The target is a DUF3551 domain-containing protein from Burkholderiales, possibly a single domain of it: MKRAFWSLVARPLLLASTLATTVVSAGTCPGMPDSQIPAACQSKATAMSQAAYTTVYNAVIQSCAPSGAPNCPYYADQEATKVKNSVYATQYNQCISSGGPC

The starting binder is an antibody Fv: VH: EVQLVESGGGLVQPGGSLRLSCAASGFTFSDYFMTWVRQAPGKGLEWVSVIFESGRSYYADSVKGRFTISRHNSKNTLFLQMNSLRAEDTAVYYCARGTKEFAFDVWGQGTTVTVSS VL: DIQMTQSPSSLSASVGDRVTITCRASQSIENYLNWYQQKPGKAPKLLIFAASSLATGAPSRFSGSGSGTDFTLTISSLQPEDFATYYCQQSYNFLPATFGQGTKLEIK

Modelled complex:
């Protein structure tokens, strides 16, 4: 198993995790019915998780491709997807607990 | 038990379109990257396209801009939308499951696409 | 793209013979090489992955060797059901995945 390659490119995961903990404004959105909060939180979490995906994907490509390592796009997608899913879950839950995306 | 079954092949005129389907069973479809490989009559194997578990996709230069790979994980189905078909697209089209070692360990039986006037 | 060249393009052999088929990559692919068997009218079947690992369901008379640029598929004692075309495929860079042109094995 060629896992030494992944130890060299795992650094972007730590950076994206830091981005995922960036504080957004607290509080509820005035005038938003409670029934709309889940969809609004989904929209926010989607946007933030996609930004995290792009950041991690590009960071892994930039560290992997110059090394000549095999199949860099696949590994970049794998790592960026892990971070995307983690960021989505964190941001969605924080948004729900705060009563909305604002 | 693990199976892939292609469908949707047929005879089509140049410039036409076809949509191929690949039905997967016996494994957790969403855990695997999936590919299309084609074989022209009497010729070797040619990679066509791949779609990752995430939905990110890539294409051979010969089909880029004309073909679109997609997956519907809740229905265990892989698709290949083929537009602007040409005579050189005539082939048997196989779907195949990718492994962590980047081998294709399960193949369907193939579906035949014939592009002819 | 990484080009894969197989030798020979075809061969004939007798039941019981030891058969070797070679595959050469245009650059080092380490051990990222797979072998497939395809019988007429059928889909390819994975035989060997990672240069030397026997795939599930492949007969033990098949073995693979090599690393870097030069690879060999060996059938230790040819059986009548081994009449087929054999393809190597590099997976060092599977965008695109590339196959050898095939080796047709005919049984005398």
């Amino acid at each position: 198993m060629k896992r030494a390659f992944w130890s060299l490119v795992a650094r972007p995961l730590l950076l994206a995790s830091t981005l995922a903990t960036t504080v957004v404004s607290a509080g509820t959105c005035p005038g938003m019915p409670d029934s709309q909060i889940p969809a609004a939180c989904q929209s926010k979490a989607t946007a933030m998780s996609q930004a995290a995906y792009t950041t991690v994907y590009n960071a892994v490509i930039q560290s992997c491709a110059p090394s000549g390592a095999p199949n860099c796009p696949y590994y970049a997608d794998q790592e960026a997807t892990k971070v995307k899913n983690s960021v989505y879950a964190t941001q969605y839950n924080q948004c729900i607990s705060s009563g909305g995306p604002c | 038990e693990v199976q892939l079954v292609e469908s949707g092949g047929g005879l089509v005129q140049p410039g036409g379109s076809l949509r191929l389907s690949c039905a997967a069973s016996g494994f957790t479809f969403s855990d695997y990257f999936m590919t299309w490989v084609r074989q022209a009559p009497g010729k070797g194997l040619e990679w066509v396209s791949v779609i990752f578990e995430s939905g990110r996709s890539y294409y051979a230069d010969s089909v880029k801009g004309r073909f679109t790979i997609s997956r519907h994980n809740s229905k265990n189905t892989l698709f290949l939308q083929m537009n602007s078909l040409r005579a050189e697209d005539t082939a048997v089209y196989y779907c195949a499951r990718g492994t962590k070692e980047f081998a294709f360990d399960v193949w369907g039986q193939g579906t035949t696409v014939t592009v002819s006037s | 793209d990484i080009q894969m060249t197989q030798s020979p393009s075809s061969l004939s052999a007798s039941v019981g013979d030891r058969v070797t088929i070679t595959c050469r990559a245009s650059q080092s692919i380490e051990n990222y090489l797979n072998w497939y068997q395809q019988k007429p009218g059928k889909a390819p079947k994975l035989l060997i992955f990672a240069a030397s690992s026997l795939a599930t369901g492949a007969p033990s008379r098949f073995s693979g060797s090599g690393s870097g640029t030069d690879f060999t598929l060996t059938i230790s004692s040819l059986q009548p059901e081994d009449f087929a075309t054999y393809y190597c495929q590099q997976s060092y860079n599977f965008l695109p995945a590339t196959f050898g042109q095939g080796t047709k094995l005919e049984i005398k």

The site combines helical residues, including Tyr53, Tyr57, Pro73, Tyr74, Asp77, Gln78, Thr81 and Lys84, with the loop residues Gly68, Pro70 and Asn71. At the start, the heavy chain mainly meets the helices, while light-chain CDR-L3 lies against the loop and Pro73. Binder residues carry the prefix H: or L:, and target residues have none. Numbering is sequential along each chain. Every structure, gain, loss and tie described here is a computational estimate rather than a measurement.

## Round 1: H:Ser54Gly and H:Arg56Met

The CDR-H2 pair H:Ser54Gly and H:Arg56Met is superior to the starting design by the score. Glycine hydrogen-bonds to Asp77 through its backbone, replacing the serine's bond. Methionine keeps the packing against Tyr57 but gives up the arginine's contacts with Tyr53 and Asp77. Elsewhere, H:Tyr58 meets Pro73 and H:Lys100 bonds to Tyr74, while L:Tyr92 loses bonds to the target loop and H:Glu53 ends up near the like-charged Asp77. Neither substitution can be credited alone, and both enter the running best.

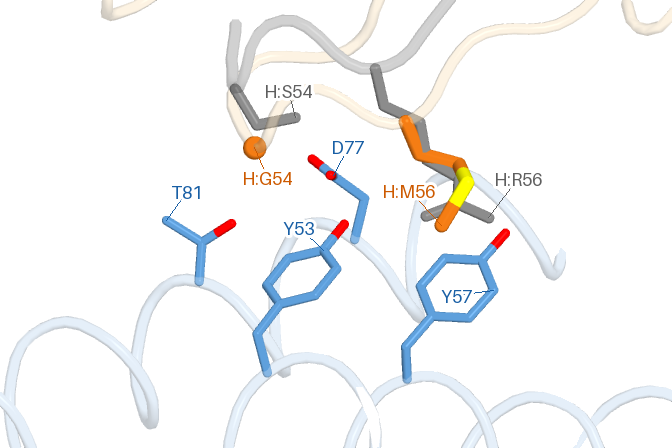
H:Ser54Gly and H:Arg56Met, with old side chains gray, new ones orange, and target residues Tyr53, Tyr57, Asp77 and Thr81 blue. In every panel, a dashed line is a polar contact in that particular model; the discussion ignores those that don't recur across predictions.

## Round 2: L:Ser91Thr and L:Phe94Lys

Combining L:Ser91Thr with L:Phe94Lys is computed to be strongly unfavorable. Both original CDR-L3 residues bond to Asn71 through their backbones, and the phenylalanine also packs against Asn71 and Tyr74. The variant has no reliably predicted binding arrangement, so the damage cannot be traced to a particular contact.

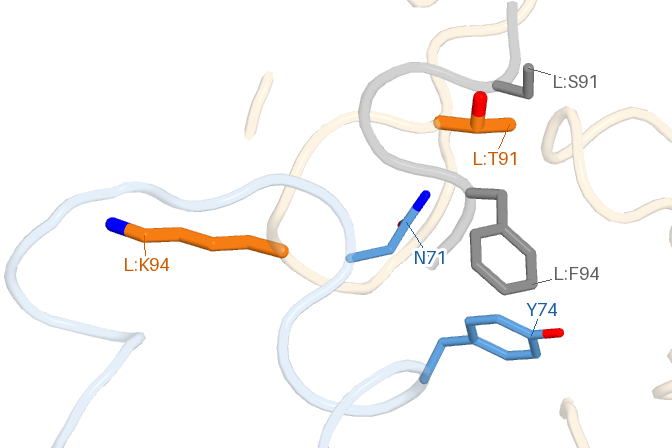
L:Ser91Thr and L:Phe94Lys with target Asn71 and Tyr74.

## Round 3: L:Phe94Ile

On its own, L:Phe94Ile is inferior by the score. Isoleucine preserves the backbone bond and the packing at Asn71 but does not reach Tyr74. In this setting, the lost contact between aromatic rings is a plausible cost.

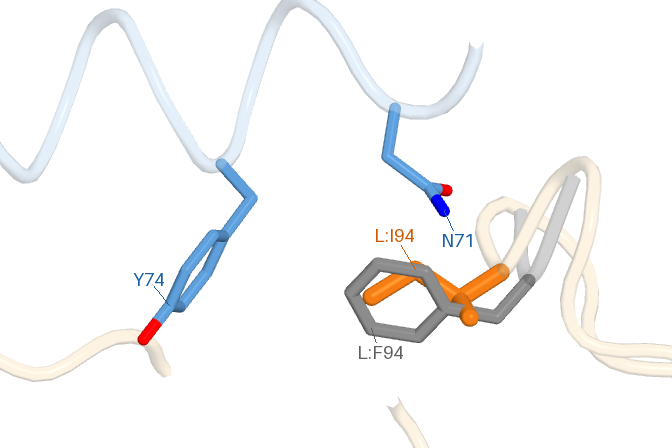
L:Phe94Ile with target Asn71 and Tyr74.

## Round 4: H:Phe52Val and L:Ser91Val

H:Phe52Val together with L:Ser91Val is far inferior by the score. H:Phe52 lies across Pro73, Tyr74 and Asp77, a surface that valine is probably too small to cover. The model cannot place this variant with confidence, however, and the change beside Asn71 may be equally responsible.

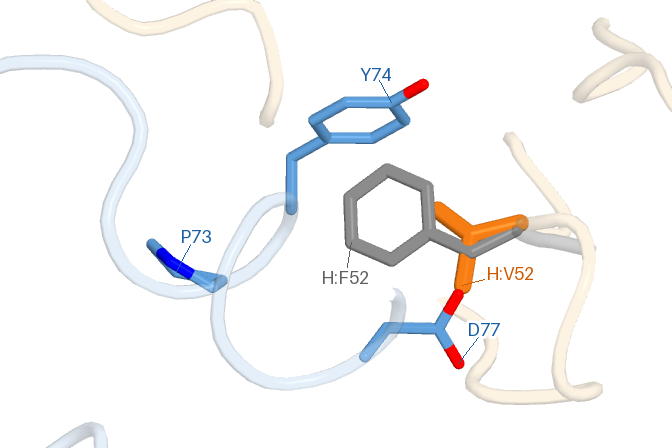
H:Phe52Val with target Pro73, Tyr74 and Asp77.

## Round 5: H:Met56Ser

The substitution H:Met56Ser is computed to be unfavorable. Serine forms hydrogen bonds to Tyr53 and Asp77, but the packing against Tyr57 disappears, as do the H:Tyr58 contact with Pro73 and an H:Lys100 bond to Gln78. New polar bonds must repay the cost of displacing water, and these apparently do not make up for what is lost.

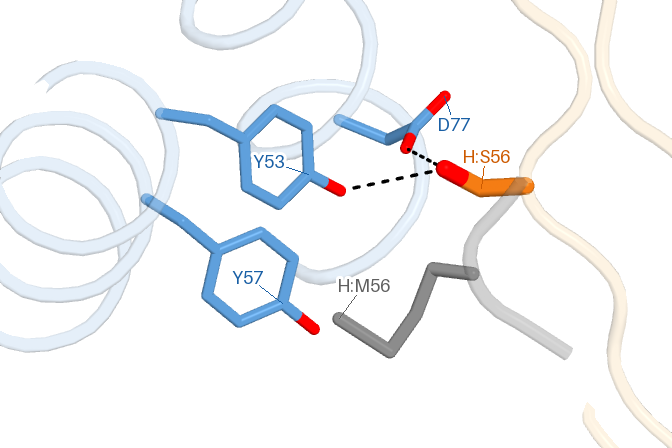
H:Met56Ser with target Tyr53, Tyr57 and Asp77.

## Round 6: H:Glu53Leu and L:Tyr32Arg

With H:Glu53Leu and L:Tyr32Arg, the score is essentially unchanged. Leucine removes the negative charge near Asp77, bonds to that residue through its backbone and packs against Thr81. The glutamate's contacts with Tyr74 and Gln78 are lost, along with those of H:Lys100. In CDR-L1, a tyrosine that only grazes Lys2 becomes an arginine with no lasting contact. The tie could conceal opposing effects, and the running best stands.

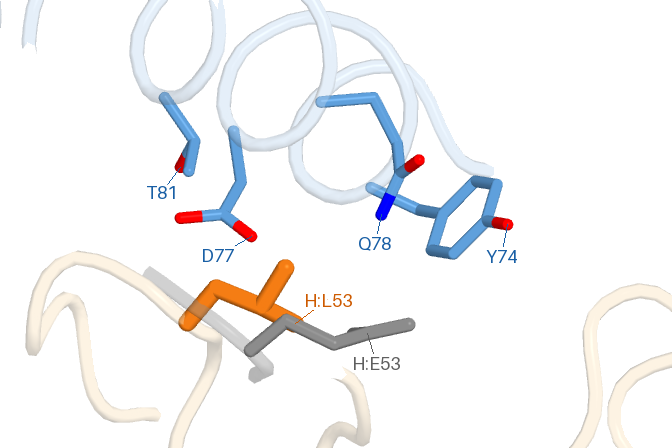
H:Glu53Leu with target Tyr74, Asp77, Gln78 and Thr81.

## Round 7: H:Lys100Met

H:Lys100Met, in CDR-H3, is computed to be highly unfavorable. Lysine donates hydrogen bonds to Tyr74 and Gln78, whereas methionine, similar in length but uncharged, only brushes Tyr74. The amino group appears important in this design, either for those bonds or for offsetting nearby negative charge.

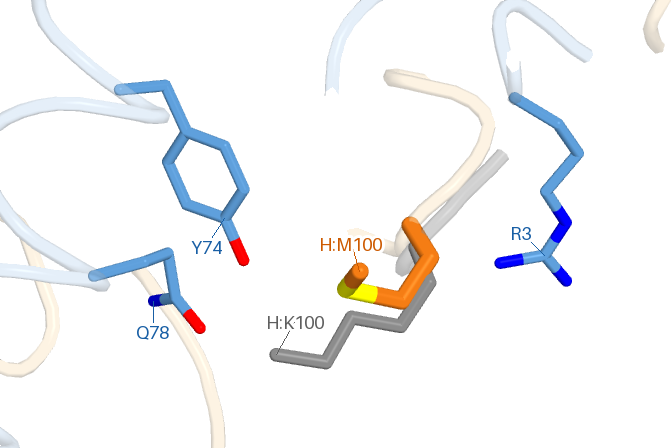
H:Lys100Met with target Arg3, Tyr74 and Gln78.

## Round 8: H:Glu53Tyr and H:Lys100Pro

The variant carrying H:Glu53Tyr and H:Lys100Pro is much inferior by the score. Tyrosine bonds to Tyr74 and Asp77 and packs against both, as well as Gln78, while H:Gly54 gains a bond to Thr81. Proline scarcely reaches Tyr74 and may constrain CDR-H3. Given round 7, losing the lysine is a likely contributor, despite the tyrosine's extensive contacts.

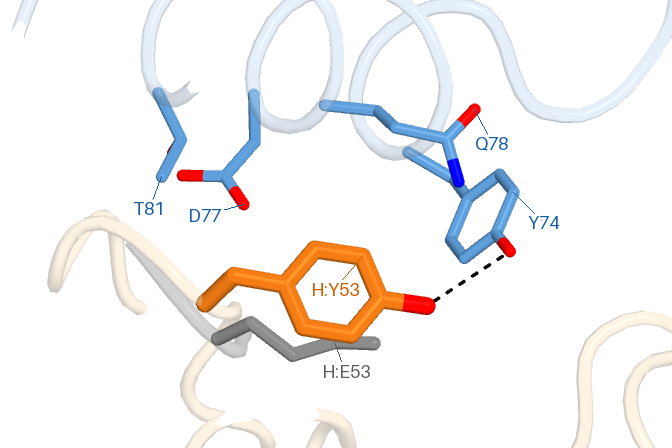
H:Glu53Tyr with target Tyr74, Asp77, Gln78 and Thr81.

## Round 9: H:Phe52Ile and L:Ser91Arg

Pairing H:Phe52Ile with L:Ser91Arg is computed to be very unfavorable. Isoleucine lacks the flat ring that covers Pro73 and Tyr74, and arginine brings bulk and charge next to Asn71. Either could disrupt the fit, but no dependable complex emerges to distinguish them.

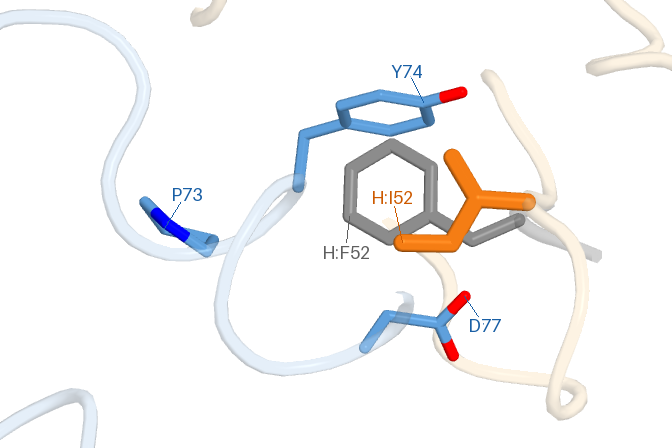
H:Phe52Ile, laid onto the earlier design's pose, with target Pro73, Tyr74 and Asp77.

## Round 10: H:Glu53Leu

Made alone, H:Glu53Leu is superior by the score and joins the running best. Leucine again bonds to Asp77 through its backbone and packs against Thr81, and the H:Gly54 backbone now also reaches Thr81 and Lys84. Relief of the repulsion from Asp77 plausibly lets CDR-H2 settle against the helix.

The gain comes despite the loss of the Tyr74 and Gln78 bonds from both H:Glu53 and H:Lys100, so the lysine's bonds are not essential in every setting. The comparison also suggests that L:Tyr32Arg cancels the leucine's benefit in round 6.

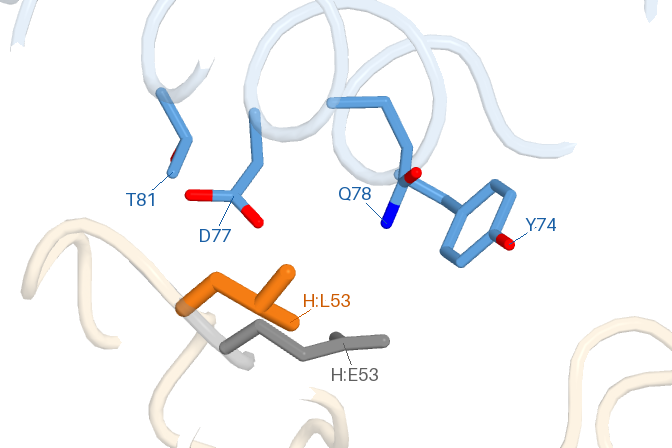
H:Glu53Leu with target Tyr74, Asp77, Gln78 and Thr81.

## Round 11: H:Leu53Tyr and H:Met56Arg

Together, H:Leu53Tyr and H:Met56Arg are markedly inferior by the score. Tyrosine packs against Gln78 and Thr81 but loses the backbone bond to Asp77, and H:Gly54 releases Lys84. Arginine packs against Tyr53 and Tyr57, just as methionine now does. The larger side chains may shift the CDR-H2 backbone, though their effects cannot be separated.

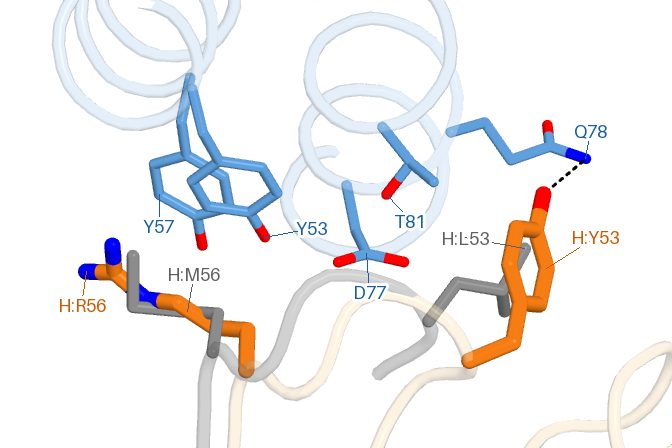
H:Leu53Tyr and H:Met56Arg with target Tyr53, Tyr57, Asp77, Gln78 and Thr81.

## Round 12: H:Phe52Trp and L:Ser91Gly

The combination of H:Phe52Trp and L:Ser91Gly is computed to be unfavorable. Tryptophan covers the same residues as phenylalanine, and glycine retains the backbone bond to Asn71. The losses fall on neighbors: H:Leu53 leaves Thr81, H:Gly54 leaves Lys84, and H:Met56 leaves Tyr53. One interpretation is that the larger ring props CDR-H2 away from the target.

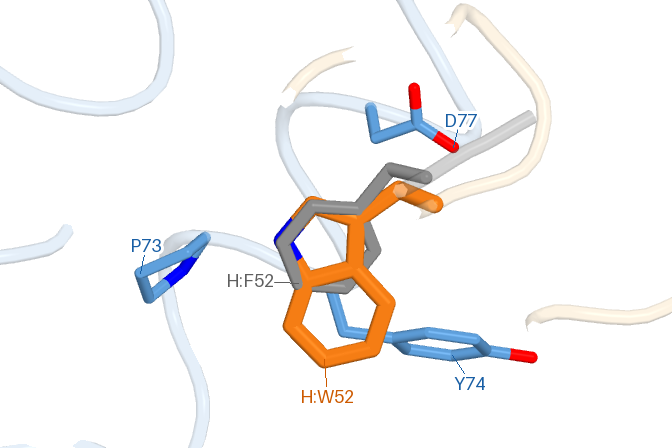
H:Phe52Trp with target Pro73, Tyr74 and Asp77.

## Round 13: H:Gly54Ser and L:Asn93Leu

By the score, H:Gly54Ser with L:Asn93Leu is far inferior. The glycine backbone bonds to Asp77, Thr81 and Lys84, a close approach that may now leave little room for a side chain. L:Asn93 has only marginal contact with Asn71, but could help shape CDR-L3. The variant's position on the target is too uncertain to test either idea.

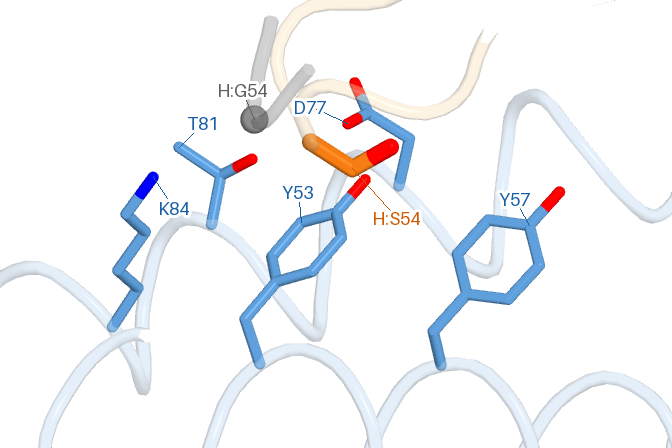
H:Gly54Ser, laid onto the earlier design's pose, with target Tyr53, Tyr57, Asp77, Thr81 and Lys84.

## Round 14: H:Phe52Trp and L:Phe94Thr

Introducing H:Phe52Trp alongside L:Phe94Thr is computed to be strongly unfavorable. Both phenylalanines pack against Tyr74, and replacing them leaves no trustworthy model of the complex. Since tryptophan keeps its contacts in round 12, the threonine or the combination may be the greater problem.

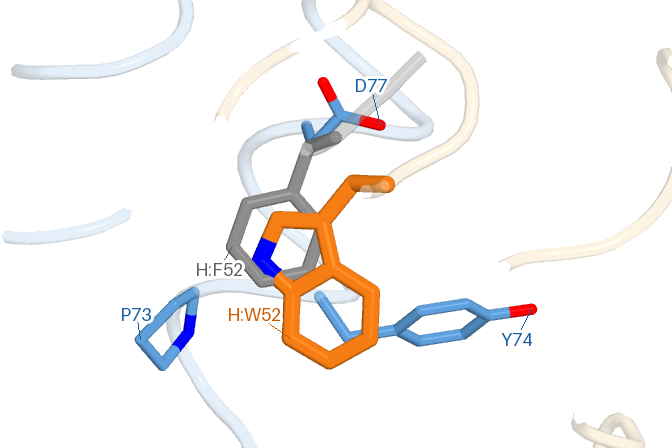
H:Phe52Trp with target Pro73, Tyr74 and Asp77.

## Round 15: H:Leu53Asp

H:Leu53Asp is inferior by the score. Aspartate keeps the backbone bond to Asp77 and adds a bond to Gln78, but it loses the Thr81 packing and returns a negative charge to the vicinity of Asp77. As with glutamate, repulsion seems to outweigh the hydrogen bonding.

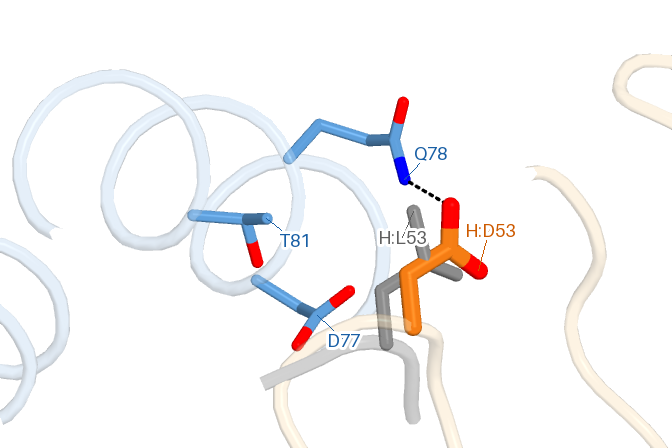
H:Leu53Asp with target Asp77, Gln78 and Thr81.

## Round 16: H:Leu53Arg

The effect of H:Leu53Arg is computed to be about neutral, and leucine stays. Arginine retains the backbone bond to Asp77 without forming a salt bridge. The Thr81 packing is lost, while H:Met56 gains a backbone bond to Tyr53. Avoiding negative charge here therefore appears to matter more than leucine's particular shape.

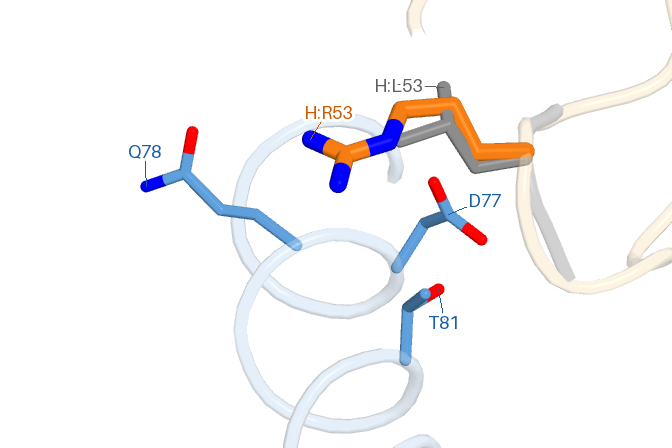
H:Leu53Arg with target Asp77, Gln78 and Thr81.

## Round 17: L:Phe94Ile and L:Leu95Val

L:Phe94Ile combined with L:Leu95Val is computed to be favorable, and both enter the running best. Isoleucine keeps the backbone bond to Asn71 but none of the phenylalanine's packing, while valine still rests on Pro73. L:Tyr92 regains its backbone-to-backbone bond with Asn71, L:Asn93 bonds to the Asn71 backbone, and H:Met56 bonds to Tyr53.

The smaller side chains may let CDR-L3 sit closer to the target loop. Because L:Phe94Ile alone is unfavorable in round 3, its value evidently depends on context, whether the adjacent valine, the intervening H:Glu53Leu, or both.

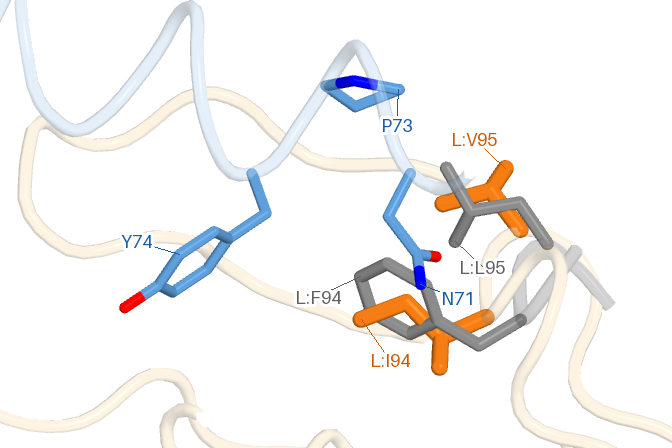
L:Phe94Ile and L:Leu95Val with target Asn71, Pro73 and Tyr74.

## Round 18: H:Leu53Tyr and L:Val95Thr

The pair H:Leu53Tyr and L:Val95Thr is inferior by the score. Tyrosine keeps the backbone bond to Asp77 but does not pack against Thr81. Threonine, shaped like valine but polar, makes only slight contact with Pro73. The bonds from H:Gly54 to Lys84, H:Met56 to Tyr53 and L:Asn93 to Asn71 also disappear, suggesting a looser fit for both chains.

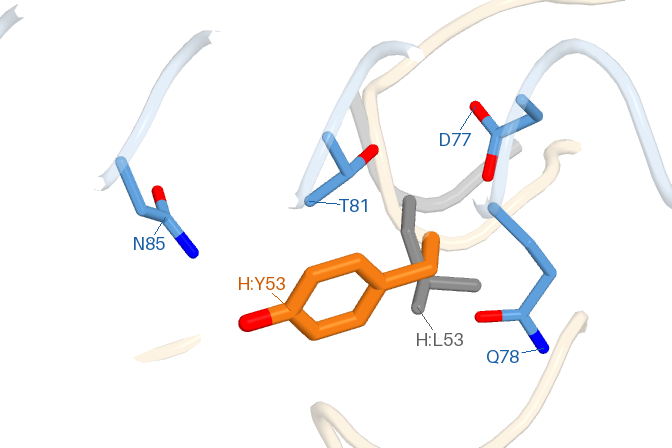
H:Leu53Tyr with target Asp77, Gln78, Thr81 and Asn85.

## The resulting design

The best design overall comes from round 17 and carries H:Glu53Leu, H:Ser54Gly, H:Arg56Met, L:Phe94Ile and L:Leu95Val. It is far superior to the start by the score, and its interface is predicted with confidence.

Its sequence is: VH: EVQLVESGGGLVQPGGSLRLSCAASGFTFSDYFMTWVRQAPGKGLEWVSVIFLGGMSYYADSVKGRFTISRHNSKNTLFLQMNSLRAEDTAVYYCARGTKEFAFDVWGQGTTVTVSS VL: DIQMTQSPSSLSASVGDRVTITCRASQSIENYLNWYQQKPGKAPKLLIFAASSLATGAPSRFSGSGSGTDFTLTISSLQPEDFATYYCQQSYNIVPATFGQGTKLEIK

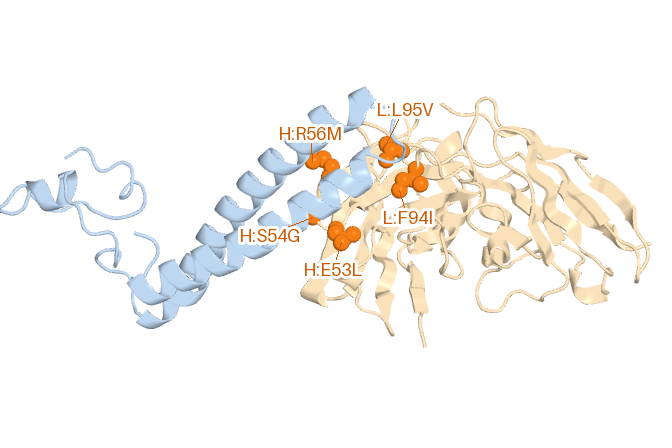
The final complex, with the target pale blue, the binder pale orange, and side chains that differ from the start shown as orange spheres.

## What the target wants

The predictions favor an aromatic center around Tyr74, supplied by H:Phe33, H:Phe52 and H:Phe102. Every variant replacing H:Phe52 fares worse, although each also carries a second substitution, and the other rings are untested.

Along the helices, they favor a CDR-H2 backbone that bonds to Asp77, Thr81 and Lys84. This goes with leucine at H:53, where arginine is comparable, and glycine at H:54. A long nonpolar side chain at H:56 suits Tyr53 and Tyr57, supported by H:Tyr58.

At the target loop, the favored arrangement has L:Tyr32 and L:Tyr92 against Pro70, and hydrogen bonds from L:91 through L:94 to Asn71, mostly through the backbone. Serine is retained at L:91, while isoleucine at L:94 is favored in combination with a small nonpolar valine at L:95, against Pro73.

The predictions argue against an acidic residue at H:53, serine at H:56, arginine at L:32, and replacing H:Lys100 with methionine or proline. Tyrosine at H:53 appears only in unfavorable combinations. Overall, they favor a close backbone fit with well-placed nonpolar packing over the simple addition of bulk or side-chain hydrogen bonds.